Substitutions in an antibody Fv modelled against a molybdopterin synthase sulfur carrier subunit

The surface this antibody covers combines a short helix near the target's N-terminus, the face of a few beta strands, and a C-terminal tail ending in two glycines. The target is the sulfur carrier subunit of molybdopterin synthase from Aeromicrobium, and the binder is an Fv, a pair of heavy and light variable domains.

Target sequence: MTRIRLFAAARHSVGRAEFGLEELDLNDPTTVGAIIEALSGYAPGARRVLEGCSVLVDGERRSSGGRVEGAQTVDLLPPFAGG

Starting Fv: VH: QVQLVQSGAEVKKPGSSVKVSCKASGGSIRNYLNSWVRQAPGQGLEWMGGILLLLDETNYAQKFQGRVTITADESTSTAYMELSSLRSEDTAVYYCARRAVIEEDGGLSVWGQGTTVTVSS VL: QSVLTQPPSVSEAPRQRVTISCSGSSSNFEGSEVNWYQQLPGKAPKLLIYYDDQRASGVSDRFSGSKSGTSASLAISGLQSEDEADYYCAAVDVYNEAVVFGGGTQLTVL

Predicted complex (target, then binder):
Amino acid sequence: MTRIRLFAAARHSVGRAEFGLEELDLNDPTTVGAIIEALSGYAPGARRVLEGCSVLVDGERRSSGGRVEGAQTVDLLPPFAGG
Amino acid sequence: QVQLVQSGAEVKKPGSSVKVSCKASGGSIRNYLNSWVRQAPGQGLEWMGGILLLLDETNYAQKFQGRVTITADESTSTAYMELSSLRSEDTAVYYCARRAVIEEDGGLSVWGQGTTVTVSS
Amino acid sequence: QSVLTQPPSVSEAPRQRVTISCSGSSSNFEGSEVNWYQQLPGKAPKLLIYYDDQRASGVSDRFSGSKSGTSASLAISGLQSEDEADYYCAAVDVYNEAVVFGGGTQLTVL
């Protein structure tokens, strides 16, 4: 089960630290960009913070077109990963 | 447990530069925010900047922009901070500290022993 | 650059409870999680609290953190003489992508 983890300002802007990928009701296969878009709708104001995040798929940075097939974790890190 | 070991104390003249090293024993530095924090005698903590190789990010506090350069050598697990155009007010203890960026714990959880830099004419 | 304001000193008797405040002077503080550090005399700082209210590994449950709006607090219960130290809050200045420390609070246990 793929875990989506939100850190620092990303966590605060969405109001949750973690999602399961299946909670987002996304098409399979899905991408980093699709995850960001889905999470941007979970709380007012989240989009601006989430659009600034770097995304790691199993520890490797991927762009918005990057696929998440078979990943264990997807990590959203705002600039400077918090402090 | 990883330890951060810093280079030894330095005495410098005004106008010169200093480069302090910080070696992570027994571990990689790539997935950590490697920060530099200084403390002048009797004063508080002051963040200078940090480097995160995982995301190819280097950030500097505005006060030090243009005078500080932070680098890292992944092959030796060593981070460096160089401060140029030294002044007497740069006399301080310089700490390296790090935070894991994809771990459950946050904040600067491991600190080096500190490096005393004295700037005197 | 953002400023985090802490009282310069606090004091309280042994076995009592003390709180140390930390307030942001800019709106960026509202979106940032606060960390707390202890610095014993002559020592490097040590992380106590991260993400506003989570204790670092090995930190006594006598230490707790909280945050509301632009204000955060570190509470220390059951004060002991070894708690005499300087305490710093820290947060991220989102605008400048920098870590900011408060000015520090010297705790005395009378």

Binder residues carry the prefix H: or L: for the heavy or light chain, while unprefixed residues, such as H12 and L56, belong to the target. Numbering is sequential along each chain and follows no antibody scheme. All structures and effects here are predictions from a model, and none has been checked by experiment.

At the start, H:L33, H:W47, H:N59 and L:V99 gather around F80 in the tail. H:L54 and H:L55 lie on the strands, and L:E33 meets the helix at H12. Each step modifies the incumbent, the best design so far, and is judged against it.

Step 1. H:N59D, in CDR-H2, is predicted to be neutral. Aspartate has nearly the shape of asparagine and rests against F80 in the same way. H:L33, H:L108 and L:N35 pick up contacts with the terminal glycines, but these bring no net gain, and the incumbent stands.

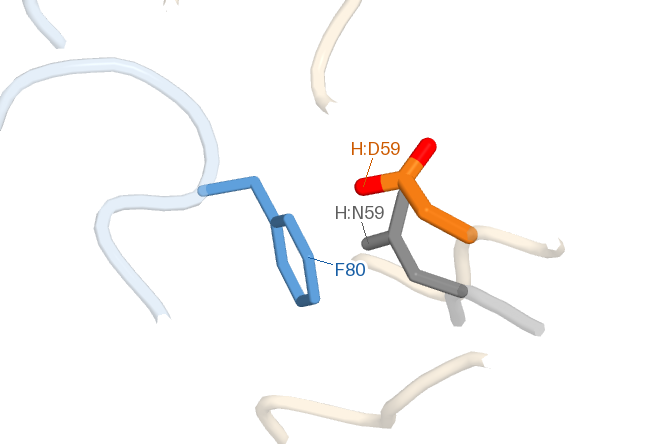
H:N59D beside F80, with the old side chain in gray, the new one in orange and target residues in blue. The close-ups each come from a single predicted structure, whose polar contacts are dashed; the description keeps to bonds found in a majority of the models.

Step 2. H:E103S, in CDR-H3, is predicted to be beneficial. Both glutamate and serine only graze F7, so the explanation may lie with their neighbors: H:R99 gains a hydrogen bond to the G82 backbone, and H:I102 now packs against L77. A small, uncharged side chain perhaps lets the loop settle closer to this nonpolar surface. The variant becomes the incumbent.

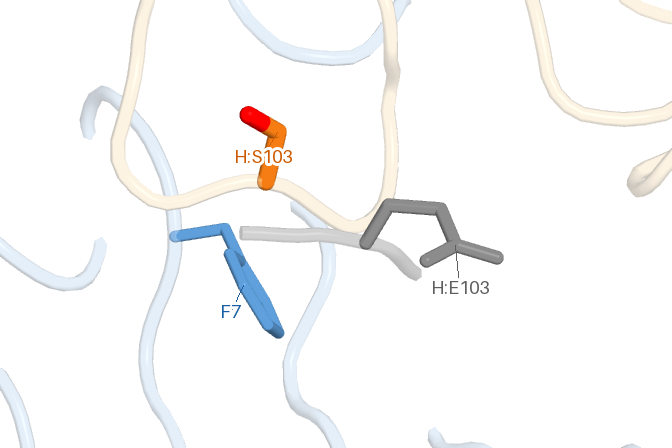
H:E103S and the target's F7.

Step 3. L:S32Q, in CDR-L1, is predicted to be tolerated, with no gain. Serine brushes H12, and the longer glutamine brushes A9 instead. Neither engages the helix firmly, which probably explains the indifference. Serine stays.

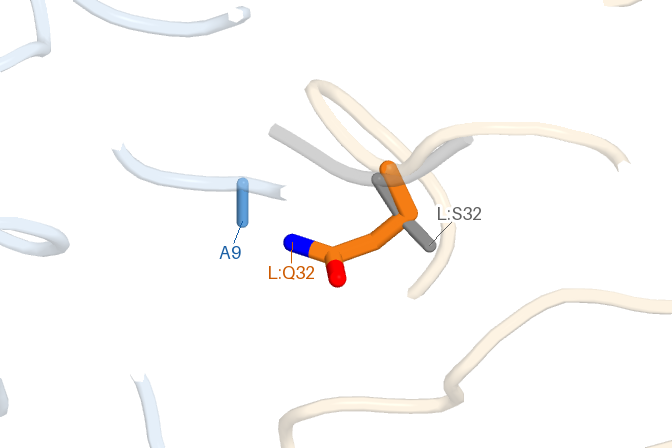
L:S32Q and the target's A9.

Step 4. L:Y51F, in CDR-L2, scores level with the incumbent and is not kept. Tyrosine lies against A8 and R11 and hydrogen-bonds to the A8 backbone, whereas phenylalanine retains only the A8 packing. The hydroxyl seems to add little here, perhaps because a bond to the target merely replaces one to water.

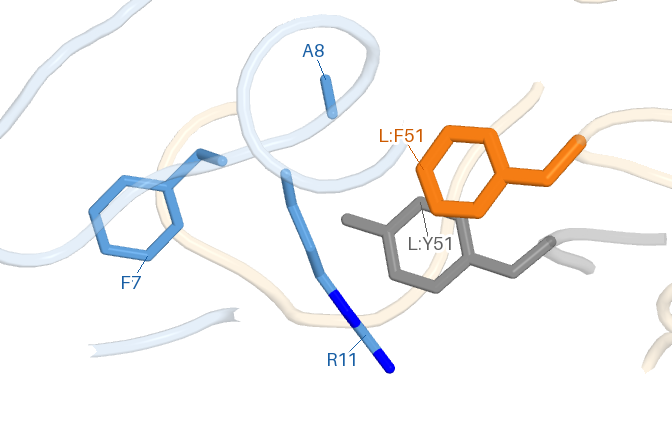
L:Y51F with F7, A8 and R11.

Step 5. H:L54G in CDR-H2 and H:R99K in CDR-H3 are together predicted to be deleterious. In the incumbent, the leucine covers L56, while the arginine hydrogen-bonds to the backbone of A81 and G82 and lies against G83. The variant cannot be placed reliably on the target. Glycine removes a hydrophobic side chain, and lysine keeps the charge but has fewer hydrogen-bond donors, so either could be responsible. Both are discarded.

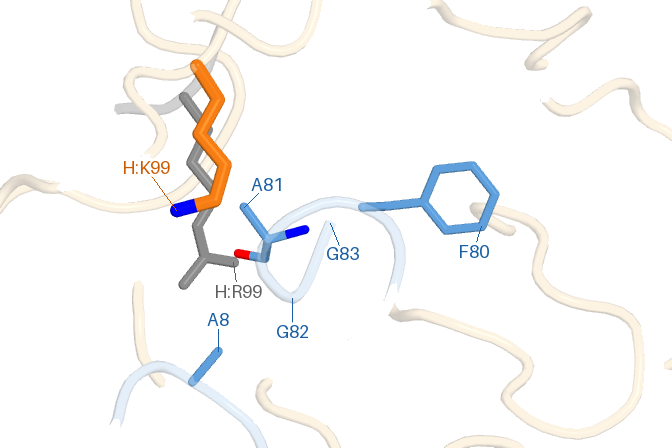
H:R99K with A8 and the tail from F80 to G83.

Step 6. H:N59S is predicted to be neutral. Serine still touches F80 despite being shorter, suggesting that this contact does not depend on the asparagine amide. The incumbent is unchanged.

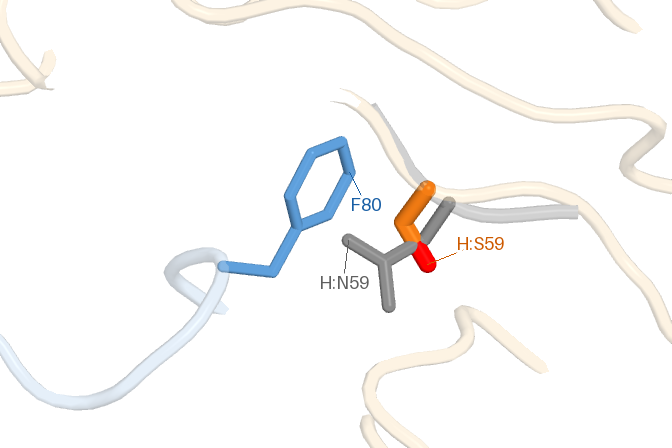
H:N59S beside F80.

Step 7. H:L52M, in CDR-H2, scores about the same as the incumbent. A glancing contact with A81 becomes one with F80. Elsewhere, L:N35 and L:Y37 gain hydrogen bonds to the G83 backbone and H:L108 reaches the same residue, while H:V101 leaves A81 and H:I102 leaves L77. The gains and losses may cancel, and leucine is retained.

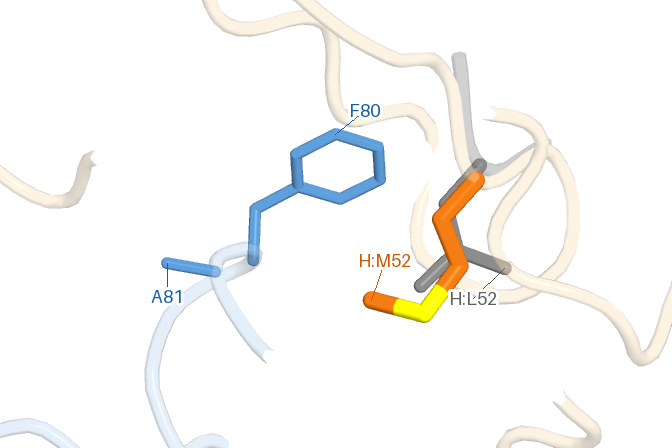
H:L52M with F80 and A81.

Step 8. H:L55H, in CDR-H2, is predicted to impair binding. The leucine packs against S54 and L77, and its backbone hydrogen-bonds to R61. With histidine, no dependable arrangement of the complex emerges. A flat, polar ring is plausibly a poor replacement for an aliphatic side chain next to L77, and the substitution is dropped.

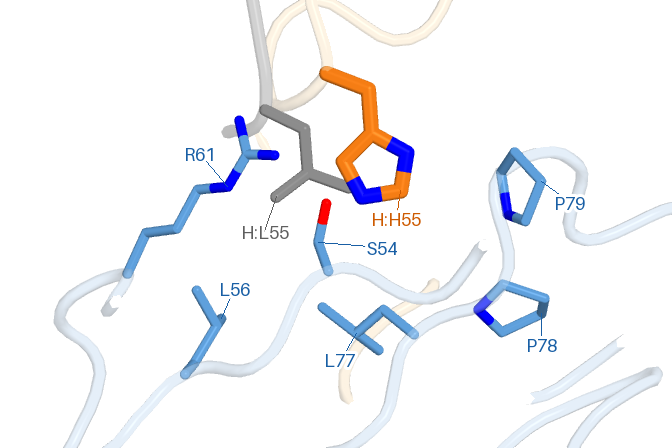
H:L55H among S54, L56, R61, L77, P78 and P79.

Step 9. H:L55P is predicted to be severely damaging. The same contacts with S54, L77 and R61 are at stake, and again the binder's position is uncertain. Proline is nonpolar, but it lacks leucine's reach and restricts the backbone, which may distort the loop. Together, the two variants suggest that this site needs both leucine-like packing and the existing loop shape. Leucine stays.

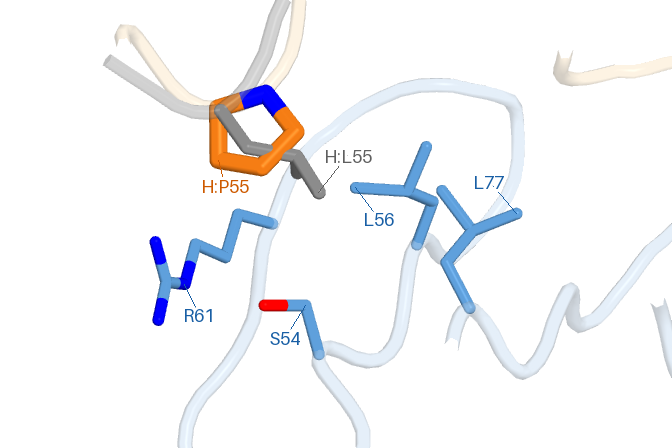
H:L55P among S54, L56, R61 and L77.

Step 10. H:E57L, in CDR-H2, is predicted to be neutral. Glutamate's hydrogen bond to the F80 backbone gives way to leucine packing on that residue. H:L108 and L:N35 gain contacts with G83, while H:R99 loses its bond to G82 and H:V101 slips off A81. This looks like an even trade, and it is not adopted.

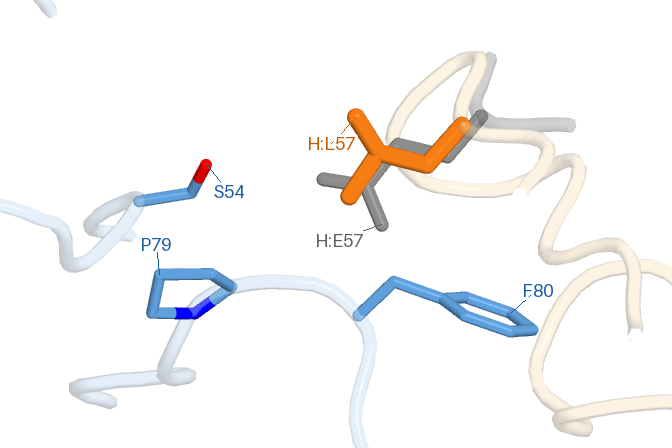
H:E57L with S54, P79 and F80.

Step 11. The combination of H:I51P, H:V101I and L:S32R scores far below the incumbent. Beforehand, H:I51 has no lasting target contact, H:V101 sits against L77 and A81, and L:S32 skims H12. Afterwards, the model finds no convincing placement. Proline might disrupt the base of CDR-H2, isoleucine might crowd the tail, or arginine might be unwelcome near the helix that carries R11. The causes cannot be separated, and all three are discarded.

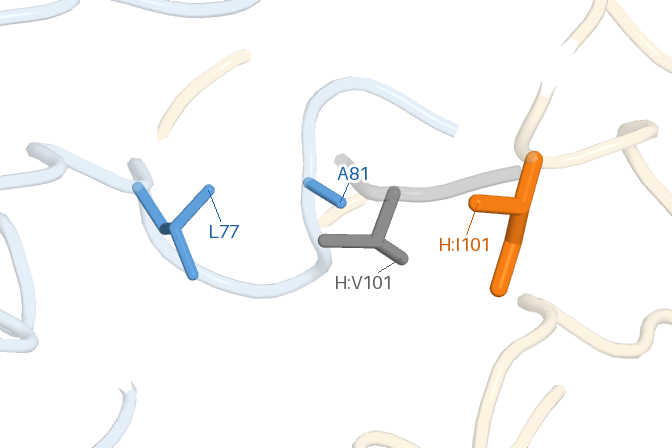
H:V101I with L77 and A81, the variant overlaid on the earlier design's pose.

Step 12. H:N59F is predicted to be tolerated but no better. The ring packs on F80, and H:L33 and H:R99 add contacts with G82, as does L:V92 with F80. With asparagine, aspartate, serine and phenylalanine all faring alike, this position appears undemanding about size and polarity. Asparagine remains.

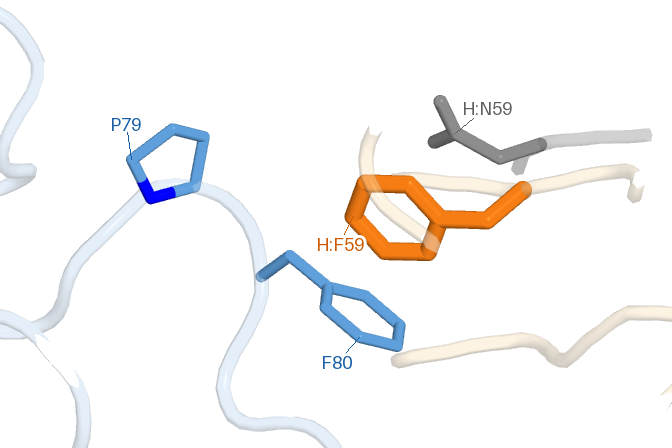
H:N59F with P79 and F80.

Step 13. H:G106T, L:G31Y and L:V94I are jointly computed to be favorable. The clearest new contacts come from CDR-L1, where glycine only skirts A9 and H12 but tyrosine spreads across S13, G45 and V49. The threonine in CDR-H3 lightly touches A8 and G83, and the isoleucine in CDR-L3 lightly touches A9 and V49, where neither predecessor had a lasting contact. L:Y51 gains packing and a hydrogen bond to the backbone at H12, H:E57 packs on F80, and H:R99 loses its bond to G82. Broader coverage of the helices is a plausible cause, though no single substitution can be credited. All three enter the incumbent.

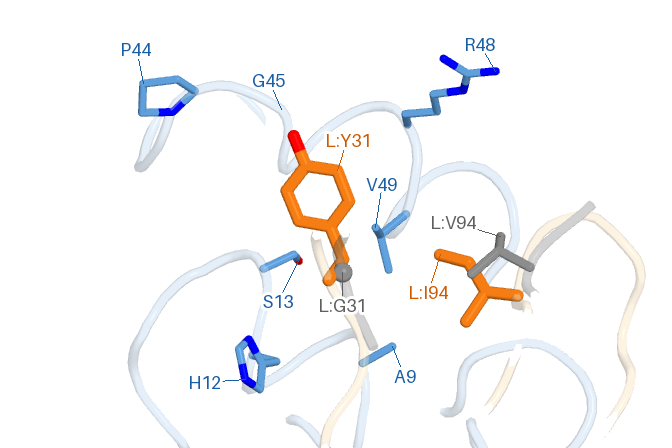
L:G31Y and L:V94I with A9, H12, S13, P44, G45, R48 and V49.

Step 14. H:I102F, in CDR-H3, scores on a par with the incumbent and is set aside. Isoleucine covers F7 and L77, and phenylalanine extends that coverage to L56 and D75, while H:L55 loses its packing on R61. A wider footprint need not help: the lost contact, or the cost of shielding charged D75 with a nonpolar ring, may offset it.

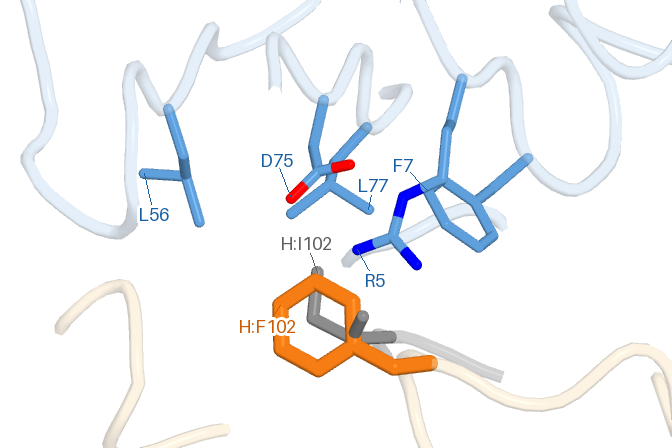
H:I102F over R5, F7, L56, D75 and L77.

Step 15. L:V92A, in CDR-L3, is predicted to improve binding. Valine presses on G82 and G83, and alanine touches only G82. L:N35 and the framework residue L:Y37 now hydrogen-bond to the G83 backbone, although H:E57 loses its bond to F80. The smaller side chain may give the tail room to reach these polar partners. The same bonds appear without benefit in step 7, so they may not be the whole explanation. Alanine is carried forward.

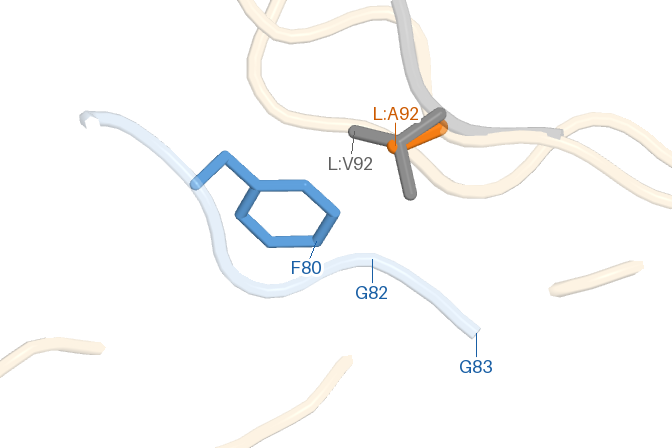
L:V92A with F80, G82 and G83.

Step 16. L:Y51W is computed to be strongly unfavorable. In the incumbent, tyrosine lies along R11 and H12 and hydrogen-bonds to the H12 backbone, but tryptophan keeps only the R11 contact. The disturbance spreads: L:D52 loses its hydrogen bond to H12, L:E33 leaves A8, and L:I94 leaves V49. Since phenylalanine is tolerated on an earlier design in step 4, the bulk of the indole is a likelier cause than the missing hydroxyl. Tyrosine stays.

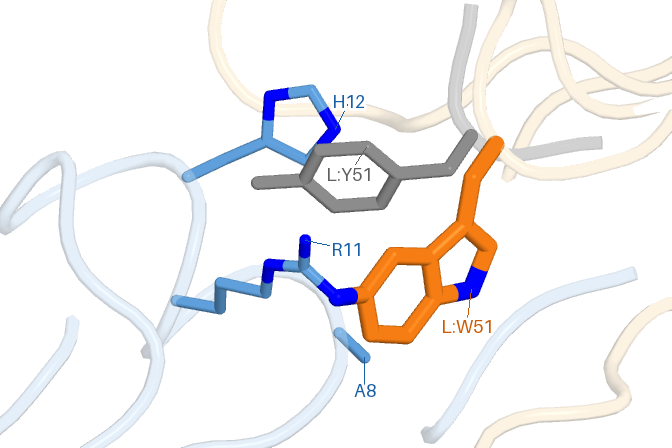
L:Y51W with A8, R11 and H12.

Step 17. L:Y95S, in CDR-L3, is predicted to be deleterious. Tyrosine both packs against R48 and hydrogen-bonds to it, while serine holds no lasting contact, and neighboring L:I94 comes away from V49. Serine still has a hydroxyl but apparently lacks the reach and surface that the ring provides. The incumbent stands.

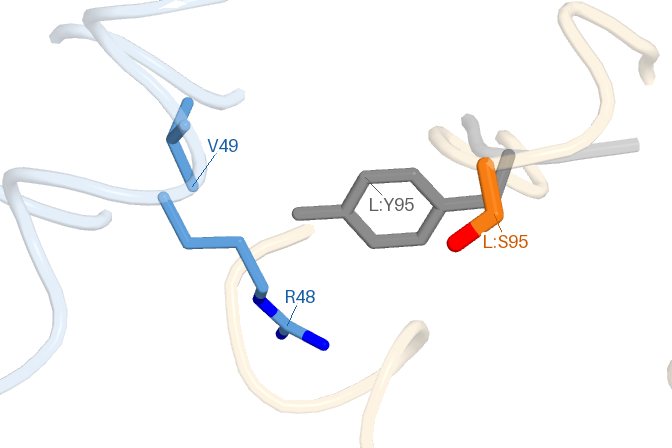
L:Y95S with R48 and V49.

Step 18. H:N34Y in CDR-H1 and H:E104D in CDR-H3 are together predicted to be advantageous. Position H:34 has no persistent target contact with either side chain. At H:104, glutamate has none, but aspartate forms a salt bridge with R11, perhaps because the shorter side chain holds its carboxylate in a better position. That bridge is the visible explanation, although an indirect effect of the tyrosine cannot be excluded. Both substitutions are kept.

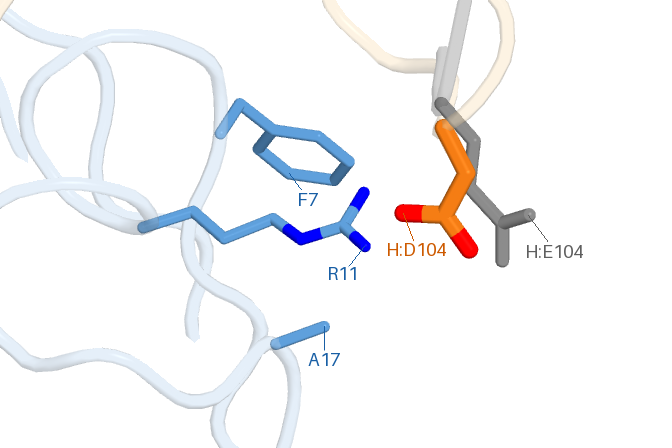
H:E104D with F7, R11 and A17.

The incumbent after step 18 is the best design overall. It carries H:N34Y, H:E103S, H:E104D, H:G106T, L:G31Y, L:V92A and L:V94I, scores far above the starting Fv, and has a confidently modelled interface.

Final Fv: VH: QVQLVQSGAEVKKPGSSVKVSCKASGGSIRNYLYSWVRQAPGQGLEWMGGILLLLDETNYAQKFQGRVTITADESTSTAYMELSSLRSEDTAVYYCARRAVISDDTGLSVWGQGTTVTVSS VL: QSVLTQPPSVSEAPRQRVTISCSGSSSNFEYSEVNWYQQLPGKAPKLLIYYDDQRASGVSDRFSGSKSGTSASLAISGLQSEDEADYYCAAADIYNEAVVFGGGTQLTVL

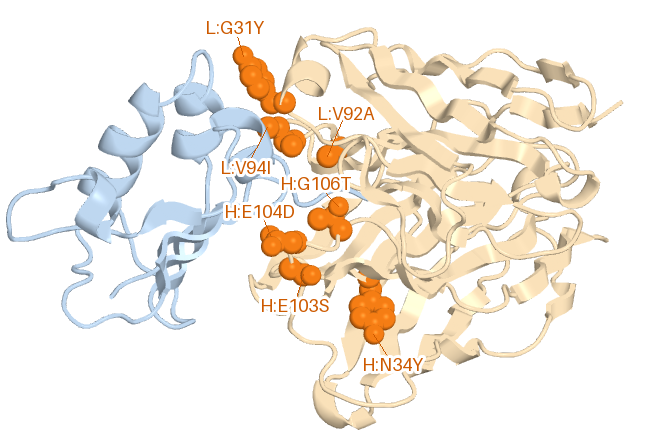
The whole final complex, with the target in pale blue, the binder in pale orange and side chains that differ from the start as orange spheres.

For this target, the predictions favor a binder that encloses the tail while covering the strands and helices on either side. F80 is surrounded by largely nonpolar side chains, including H:L33, H:W47 and L:V99, with considerable freedom at H:59. The backbone from A81 to G83 takes polar partners, supplied by H:R99, L:N35 and L:Y37, and a small residue at L:92 is preferred. The strand face suits hydrophobic side chains, notably leucine at H:55, alongside H:L54 and H:I102. Nearby, serine is favored over glutamate at H:103.

On the helical side, the predictions favor a tyrosine-sized ring at L:51 against R11 and H12, and tyrosine at L:95 against R48. Tyrosine at L:31, isoleucine at L:94 and aspartate at H:104 facing R11 also fit well, though each is supported only in combination with other substitutions. The changes to avoid are histidine or proline at H:55, tryptophan at L:51 and serine at L:95, along with the combinations in steps 5 and 11. Simply adding a larger ring at H:59 or H:102 brings more contact but no predicted gain in binding.